Our starting design is a nanobody of 124 residues, modeled against a mostly helical face of a YCII-related domain protein from unclassified Syntrophaceae.

The target: MVIITSRYTKPLEVIDSLLAEHRAFLAEHYRQSKFIVSGPQNPRVGGAILATVGIDEAREIMKKDPFTVHGAAEYSFIEFTPGSHDPRFACFLK

The starting binder: EVQLVESGGGLVRAGGSLRLSCAASLRSPSIIILMMGWFRQDPGKEREFVAAILRGTGGTSYPDSVKGRFTISKDNARNAVYLQMNNLKPEDTAVYYCAVEVLYTDDLEFTRYWGQGTQVTVSS

In silico complex, binder last:
Amino acid sequence: MVIITSRYTKPLEVIDSLLAEHRAFLAEHYRQSKFIVSGPQNPRVGGAILATVGIDEAREIMKKDPFTVHGAAEYSFIEFTPGSHDPRFACFLK
Amino acid sequence: EVQLVESGGGLVRAGGSLRLSCAASLRSPSIIILMMGWFRQDPGKEREFVAAILRGTGGTSYPDSVKGRFTISKDNARNAVYLQMNNLKPEDTAVYYCAVEVLYTDDLEFTRYWGQGTQVTVSS
Repeated sequence: MVIITSRYTKPLEVIDSLLAEHRAFLAEHYRQSKFIVSGPQNPRVGGAILATVGIDEAREIMKKDPFTVHGAAEYSFIEFTPGSHDPRFACFLK
Repeated sequence: EVQLVESGGGLVRAGGSLRLSCAASLRSPSIIILMMGWFRQDPGKEREFVAAILRGTGGTSYPDSVKGRFTISKDNARNAVYLQMNNLKPEDTAVYYCAVEVLYTDDLEFTRYWGQGTQVTVSS
């Protein structure tokens, strides 16, 4: 399981101009059950994604993100093994 | 925008089995089903989580109270889920609700829809 964080490297106006494409990219990976949850950081300096995939696959996926393609964000990855979870979360661990 | 039709409830003796079905009808091409599941509710109590299945991977979740007795399955082509309930007990008596988690792709909105519910009654 991977925590993906980003830092925006361009102004929020540029980020906002890419949101429609970014949302389409996110929707495709939600459809495949590869992303669990995503959203902007507080304060809005980047975003976060929780992904079901391993770190190598997560790196390949994020190369296709419009923010990456347009040089508007840099991504960091933390792979971890879930040790415990809410019973309702079990479906994401398979 | 999303309608759920449940079926398969009824009266059964303790130790018996029932199979619940639920089909989702989507009214918009911009809606993606993420997961489907079942909840149940006794009169005067809060709804209890029973089972969930992810559309994409088929990963499943169950609480301890039904684990090993209930099995959720899916048919993606029909936008349907099924709950096989075995070794039923009187405490399984409840109204069972189908639920679907959807994503509206235009604004990345996550929304849950509920069915009308189907009664399951387990007699001693």

Numbering runs sequentially along each chain, without an antibody scheme. The binder grips two patches. On the first, its CDR1 and CDR3 residues Ile32, Leu34, Leu103, Thr105, Leu108 and Phe110 cover target Arg23, Leu26, Ala27, Tyr30 and Arg31. On the second, framework Phe49 rests on target Arg88, while in CDR2 Leu54 meets target Cys91 and Phe92, Thr60 hydrogen-bonds to the backbone of Cys91, and Ser61 to that of Arg88 and Cys91. Nearby, the backbone of binder Gly56 bonds to target Ser33.

All structures and binding effects here are computed, and none has been tested experimentally.

## Candidate 1: positions 54 and 110

The variant with valine in place of Leu54 and leucine in place of Phe110 is predicted to bind less strongly. Valine keeps target Cys91 and Phe92, but position 110 and binder Leu108 both lose target Tyr30. The missing aromatic ring is a suspect, though two substitutions came together.

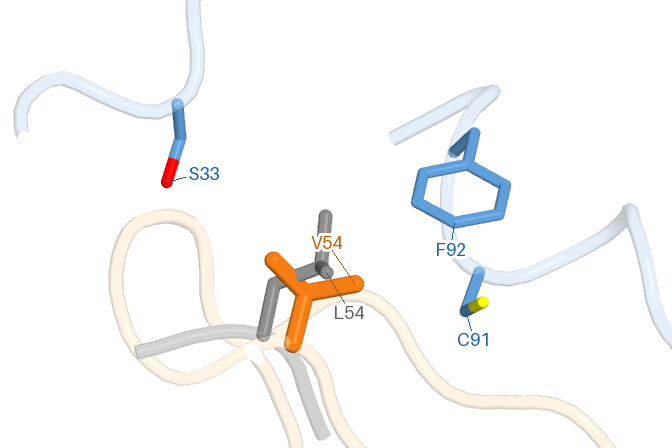
Valine replaces Leu54 near target Ser33, Cys91 and Phe92, with the old side chain gray, the new one orange and target residues blue. Throughout, dashed lines are the polar contacts of just the one model drawn; the text goes by what most predictions agree on, which may be fewer bonds.

## Candidate 2: positions 103 and 108

With aspartate in place of Leu103 and tryptophan in place of Leu108, the modeled binder appears to fall far short of the running best. Both leucines lay against target Ala27 and Tyr30, and now no reliable pose emerges. Either a buried charge or excess bulk could be responsible.

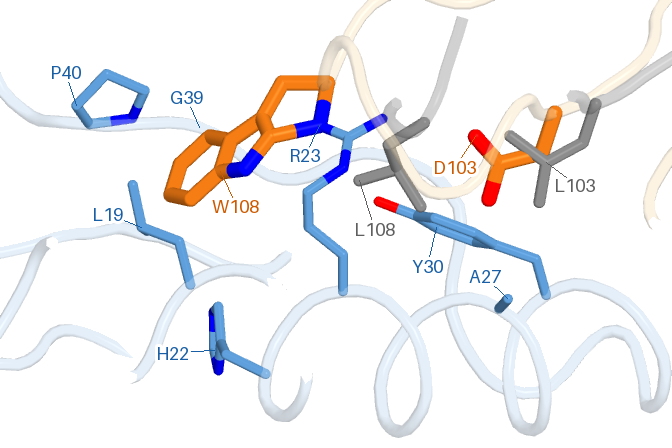
Asp103 and Trp108 replace leucines, shown with target Arg23, Ala27 and Tyr30.

## Candidate 3: positions 55 and 110

The short version for threonine in place of Arg55 and isoleucine in place of Phe110: worse predicted binding. The pose becomes uncertain. Arg55 had no stable contact, so suspicion, without proof, again falls on removing the ring beside target Tyr30.

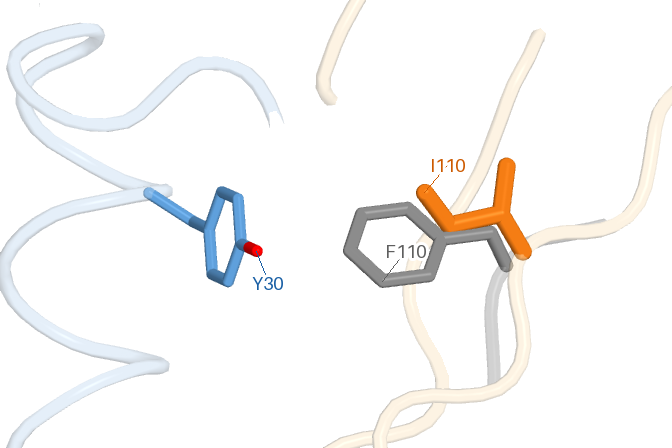
Isoleucine replaces Phe110 beside target Tyr30.

## Candidate 4: position 103

If we introduce arginine in place of Leu103, binding is predicted to weaken sharply. The leucine covered target Ala27 and Tyr30, whereas the variant finds no convincing placement. A long, charged side chain presumably suits this nonpolar spot poorly, especially with target arginines nearby.

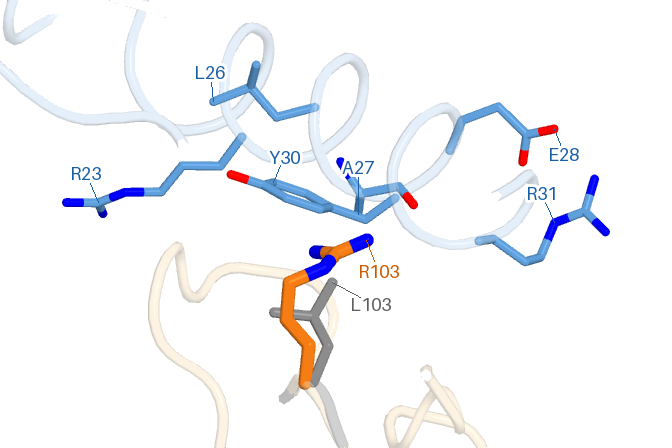
Arginine replaces Leu103, overlaid on the earlier pose near target Ala27, Tyr30 and Arg31.

## Candidate 5: position 34

With serine in place of Leu34, the binder is expected to bind less avidly. Leucine lay against target Tyr30, while the small, polar serine only grazes target Ser33. Binder Leu54 picks up Ser33, but Leu108 loses Tyr30. Reduced cover of the tyrosine is one tentative explanation.

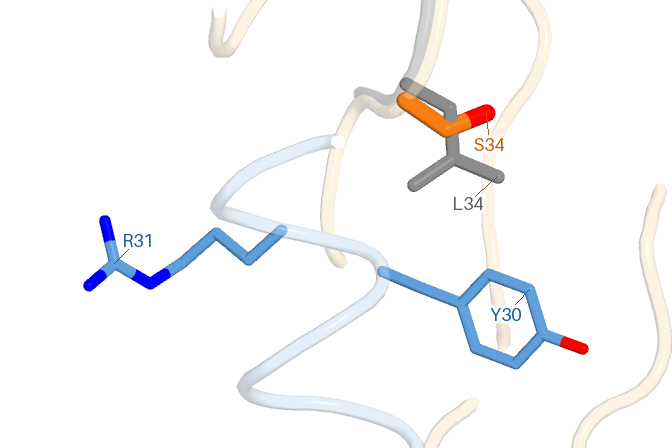
Serine replaces Leu34 near target Tyr30 and Arg31.

## Candidate 6: positions 54 and 110

My reading is that lysine in place of Leu54, with asparagine in place of Phe110, greatly weakens predicted binding. No dependable pose remains. Hydrophobic partners for target Cys91, Phe92 and Tyr30 become polar, plausibly harming both patches at once.

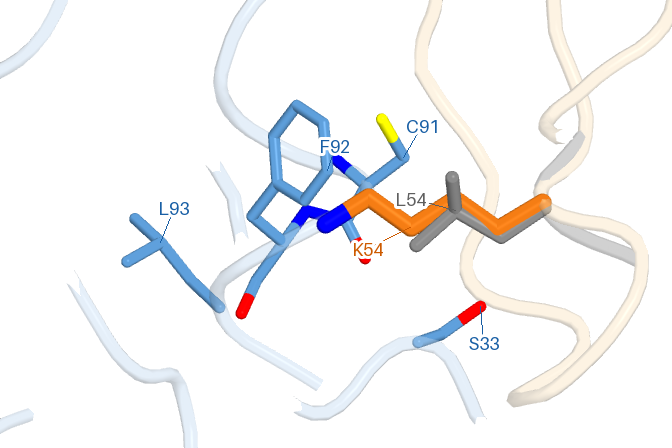
Lysine replaces Leu54, overlaid on the earlier pose near target Cys91 and Phe92.

## Candidate 7: position 34

The variant with proline in place of Leu34 is predicted to bind about as strongly as the running best. Proline only brushes target Tyr30 and Ser33, and binder Leu108 again loses Tyr30, so that loss alone cannot explain serine's result. Binder Ile32 gains target Ala27 and Leu54 gains Ser33, perhaps compensating.

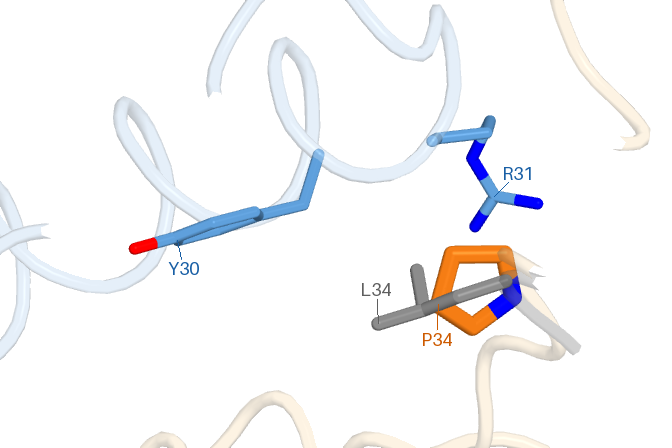
Proline replaces Leu34 near target Tyr30 and Arg31.

## Candidate 8: positions 32 and 107

With methionine in place of Ile32 and glutamate in place of Asp107, the modeled binder appears to match the running best. Both substitutions conserve chemistry and contacts: position 32 still leans on target Arg31, and the longer acid still hardly reaches target Arg23.

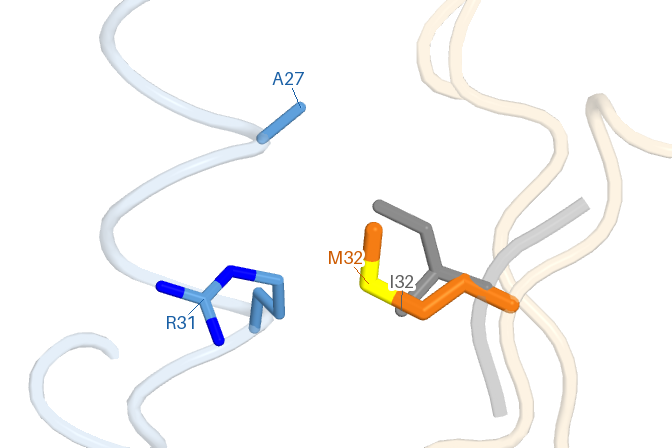
Methionine replaces Ile32 near target Ala27 and Arg31.

## Candidate 9: position 34

The short version for arginine in place of Leu34: likely no change in computed binding. Position 34 and binder Leu108 both give up target Tyr30, but arginine reaches target Phe92 and hydrogen-bonds to the backbone of target Ile36. That looks like an even trade, and we keep the starting design.

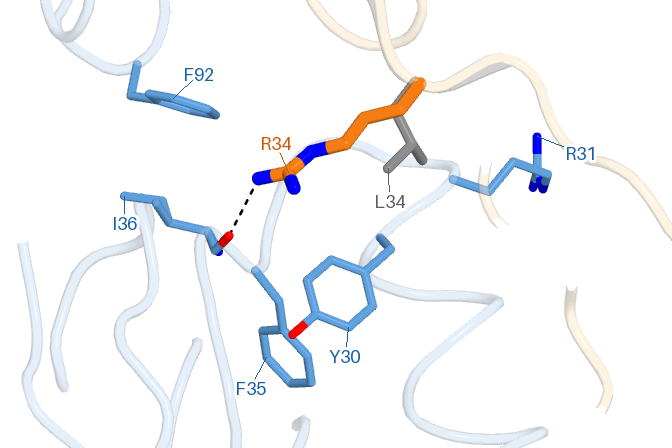
Arginine replaces Leu34 among target Tyr30, Ile36 and Phe92.

## Candidate 10: position 32

If we introduce phenylalanine in place of Ile32, binding is expected to improve. The partner is still target Arg31, but a flat ring may cover arginine better and could add a cation–pi attraction. This becomes the running best.

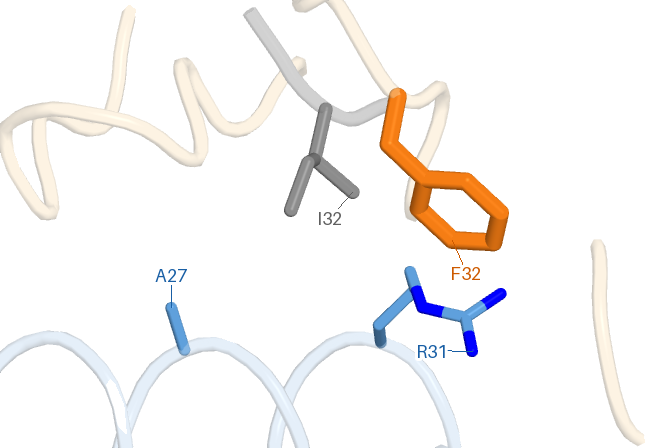
Phenylalanine replaces Ile32 near target Ala27 and Arg31.

## Candidate 11: positions 32 and 59

With arginine in place of Phe32 and tyrosine in place of Gly59, the binder is expected to bind far less avidly. The model offers no trustworthy pose. Arginine could repel target Arg31, or tyrosine could crowd target Cys91 and Lys94, which glycine only skimmed.

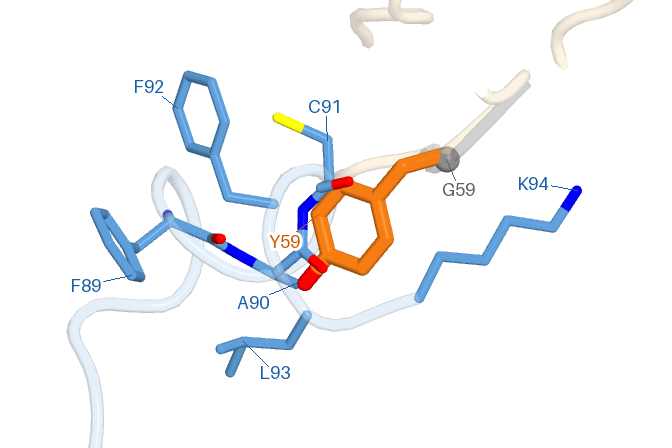
Tyrosine replaces Gly59, overlaid on the earlier pose near target Cys91 and Lys94.

## Candidate 12: positions 54 and 61

My reading is that isoleucine in place of Leu54, with valine in place of Ser61, weakens predicted binding. Isoleucine retains target Cys91 and Phe92. Valine touches target Arg88, Ala90 and Cys91, but lacks a hydroxyl for serine's hydrogen bonds. Binder Thr60 also loses its backbone bond to Cys91, and Phe49 leaves Arg88. I suspect this broken network, though neither substitution is isolated.

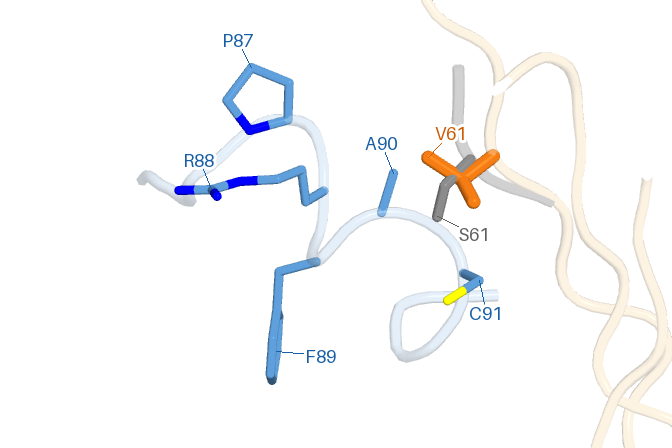
Valine replaces Ser61 beside target Arg88, Ala90 and Cys91.

## Candidate 13: position 57

The variant with glutamate in place of Thr57 is predicted to bind less strongly. Threonine lightly touched target Ser33, Cys91 and Lys94. Glutamate drops Cys91 and shows no salt bridge to the lysine. Such faint contacts leave the result unexplained.

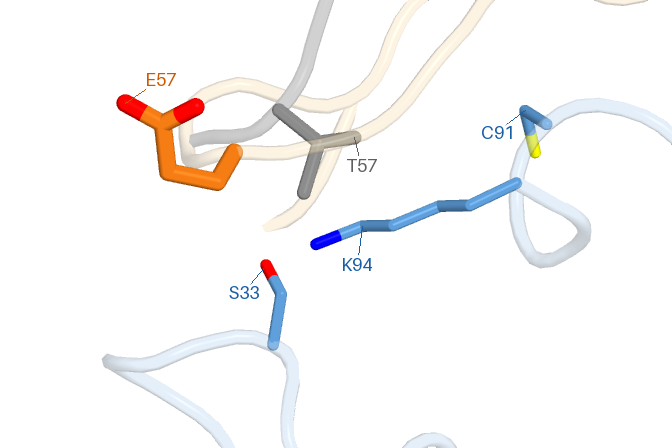
Glutamate replaces Thr57 near target Ser33, Cys91 and Lys94.

## Candidate 14: position 54

With only valine in place of Leu54, the modeled binder appears to equal the running best. Target Cys91 and Phe92 stay covered, and gain contacts from binder Ser61 and Met35, respectively. We keep leucine, but this tolerance points toward Phe110 as the costly loss in candidate 1.

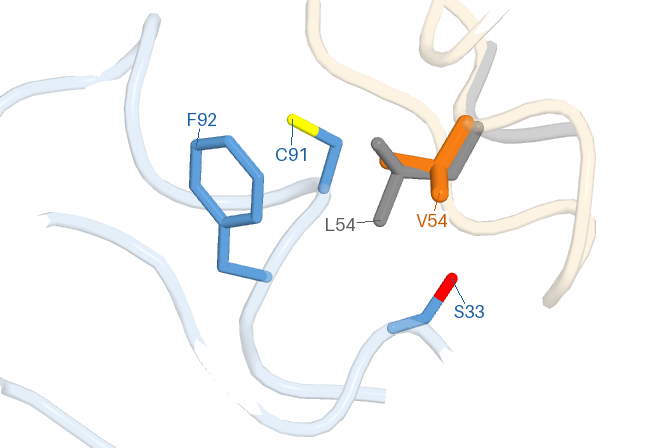
Valine replaces Leu54 near target Ser33, Cys91 and Phe92.

## Candidate 15: position 108

The short version for phenylalanine in place of Leu108: better predicted binding. The ring meets the same target residues, Arg23, Leu26, Ala27 and Tyr30, and may fill the space among them more fully. Binder Phe32 gains Ala27, and the backbone bond from Gly56 to target Ser33, seen at the start, reappears. We carry Phe108 forward alongside Phe32.

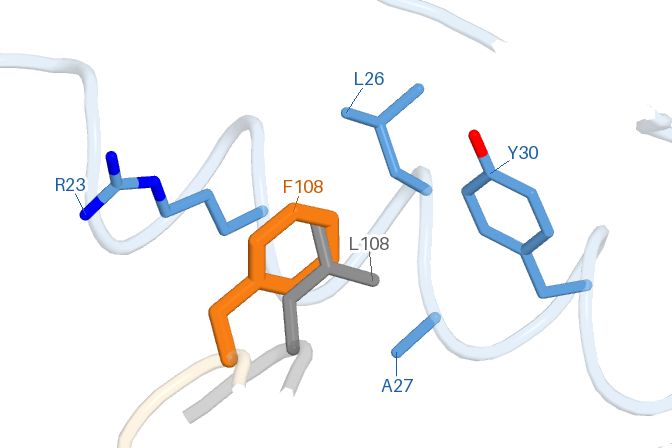
Phenylalanine replaces Leu108 against target Arg23, Leu26, Ala27 and Tyr30.

## Candidate 16: positions 32 and 56

If we introduce histidine in place of Phe32 and alanine in place of Gly56, binding is predicted to improve. Histidine keeps a ring on target Arg31 but releases Ala27. Alanine exchanges the bond to target Ser33 for packing against Gln32, and binder Leu34 leaves target Tyr30. The contacts do not clearly explain the gain, and neither substitution can claim it alone. Both join the running best.

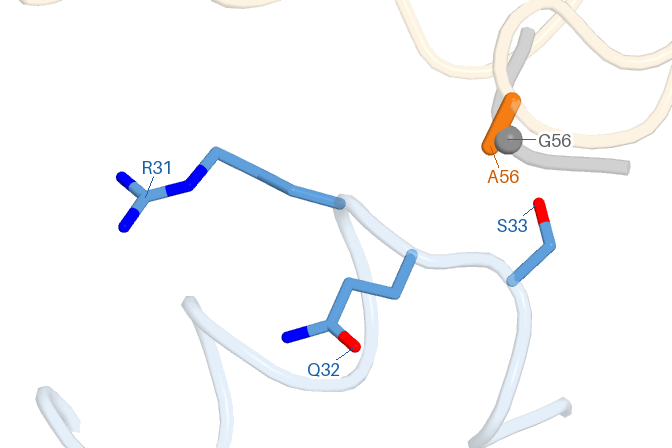
Alanine replaces Gly56 near target Arg31, Gln32 and Ser33.

## Candidate 17: positions 34 and 54

With phenylalanine in place of Leu34 and isoleucine in place of Leu54, the binder is expected to bind much less avidly. The leucines sat on target Arg31 and on Cys91 and Phe92, respectively, and now the pose is unresolved. Isoleucine kept its contacts in candidate 12, so crowding by the rigid ring is my unconfirmed suspicion.

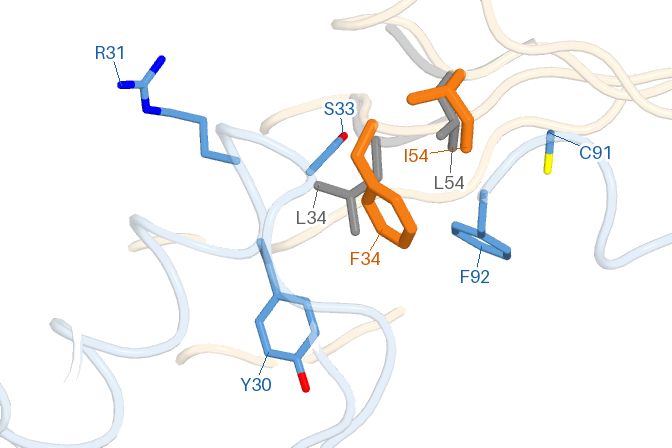
Phe34 and Ile54 replace leucines near target Arg31, Cys91 and Phe92.

## Candidate 18: position 108

My reading is that leucine in place of Phe108 weakens predicted binding. This reversal still touches target Arg23, Leu26, Ala27 and Tyr30, supporting the inference that the larger ring fits those same partners better.

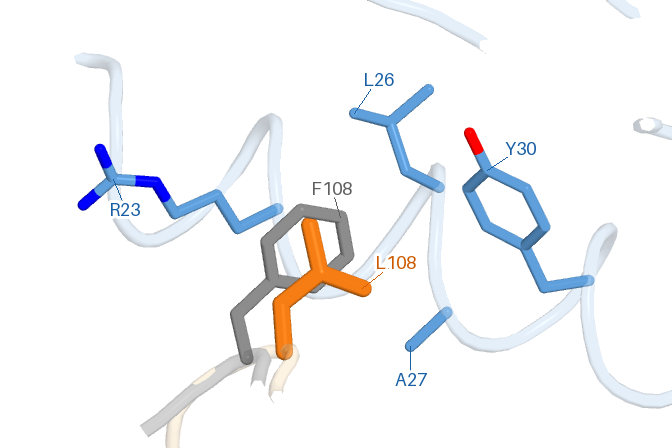
Leucine replaces Phe108 against target Arg23, Leu26, Ala27 and Tyr30.

## What this target wants

The overall best is candidate 16, carrying His32, Ala56 and Phe108. Its interface is confidently modeled, and it is predicted to bind far better than the starting design.

The final binder: EVQLVESGGGLVRAGGSLRLSCAASLRSPSIHILMMGWFRQDPGKEREFVAAILRATGGTSYPDSVKGRFTISKDNARNAVYLQMNNLKPEDTAVYYCAVEVLYTDDFEFTRYWGQGTQVTVSS

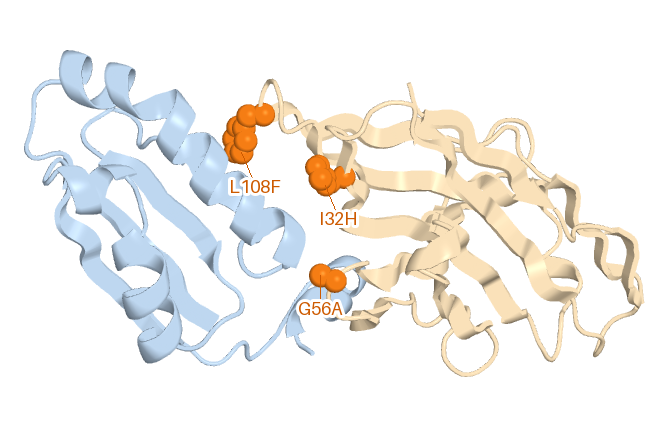
The final complex has the target pale blue, the binder pale orange and side chains that differ from the start as orange spheres.

On the helix from target Arg23 to Arg31, the predictions favor nonpolar and aromatic cover: phenylalanine at binder position 108, leucine at 103 against Ala27, and probably phenylalanine at 110 against Tyr30. A ring at binder position 32 suits target Arg31, with histidine so far tried only alongside Ala56. Position 34 accepts leucine, proline or arginine.

Around target Arg88, Cys91 and Phe92, they favor leucine or valine at binder position 54, packing from Phe49, and intact hydrogen bonds from Thr60 and Ser61.

They argue against arginine at binder position 103, serine at 34 and glutamate at 57. More tentatively, since these came in pairs, they discourage charge at 32 or 54, large rings at 34 or 59, and removing the ring at 110 or the hydroxyl at 61.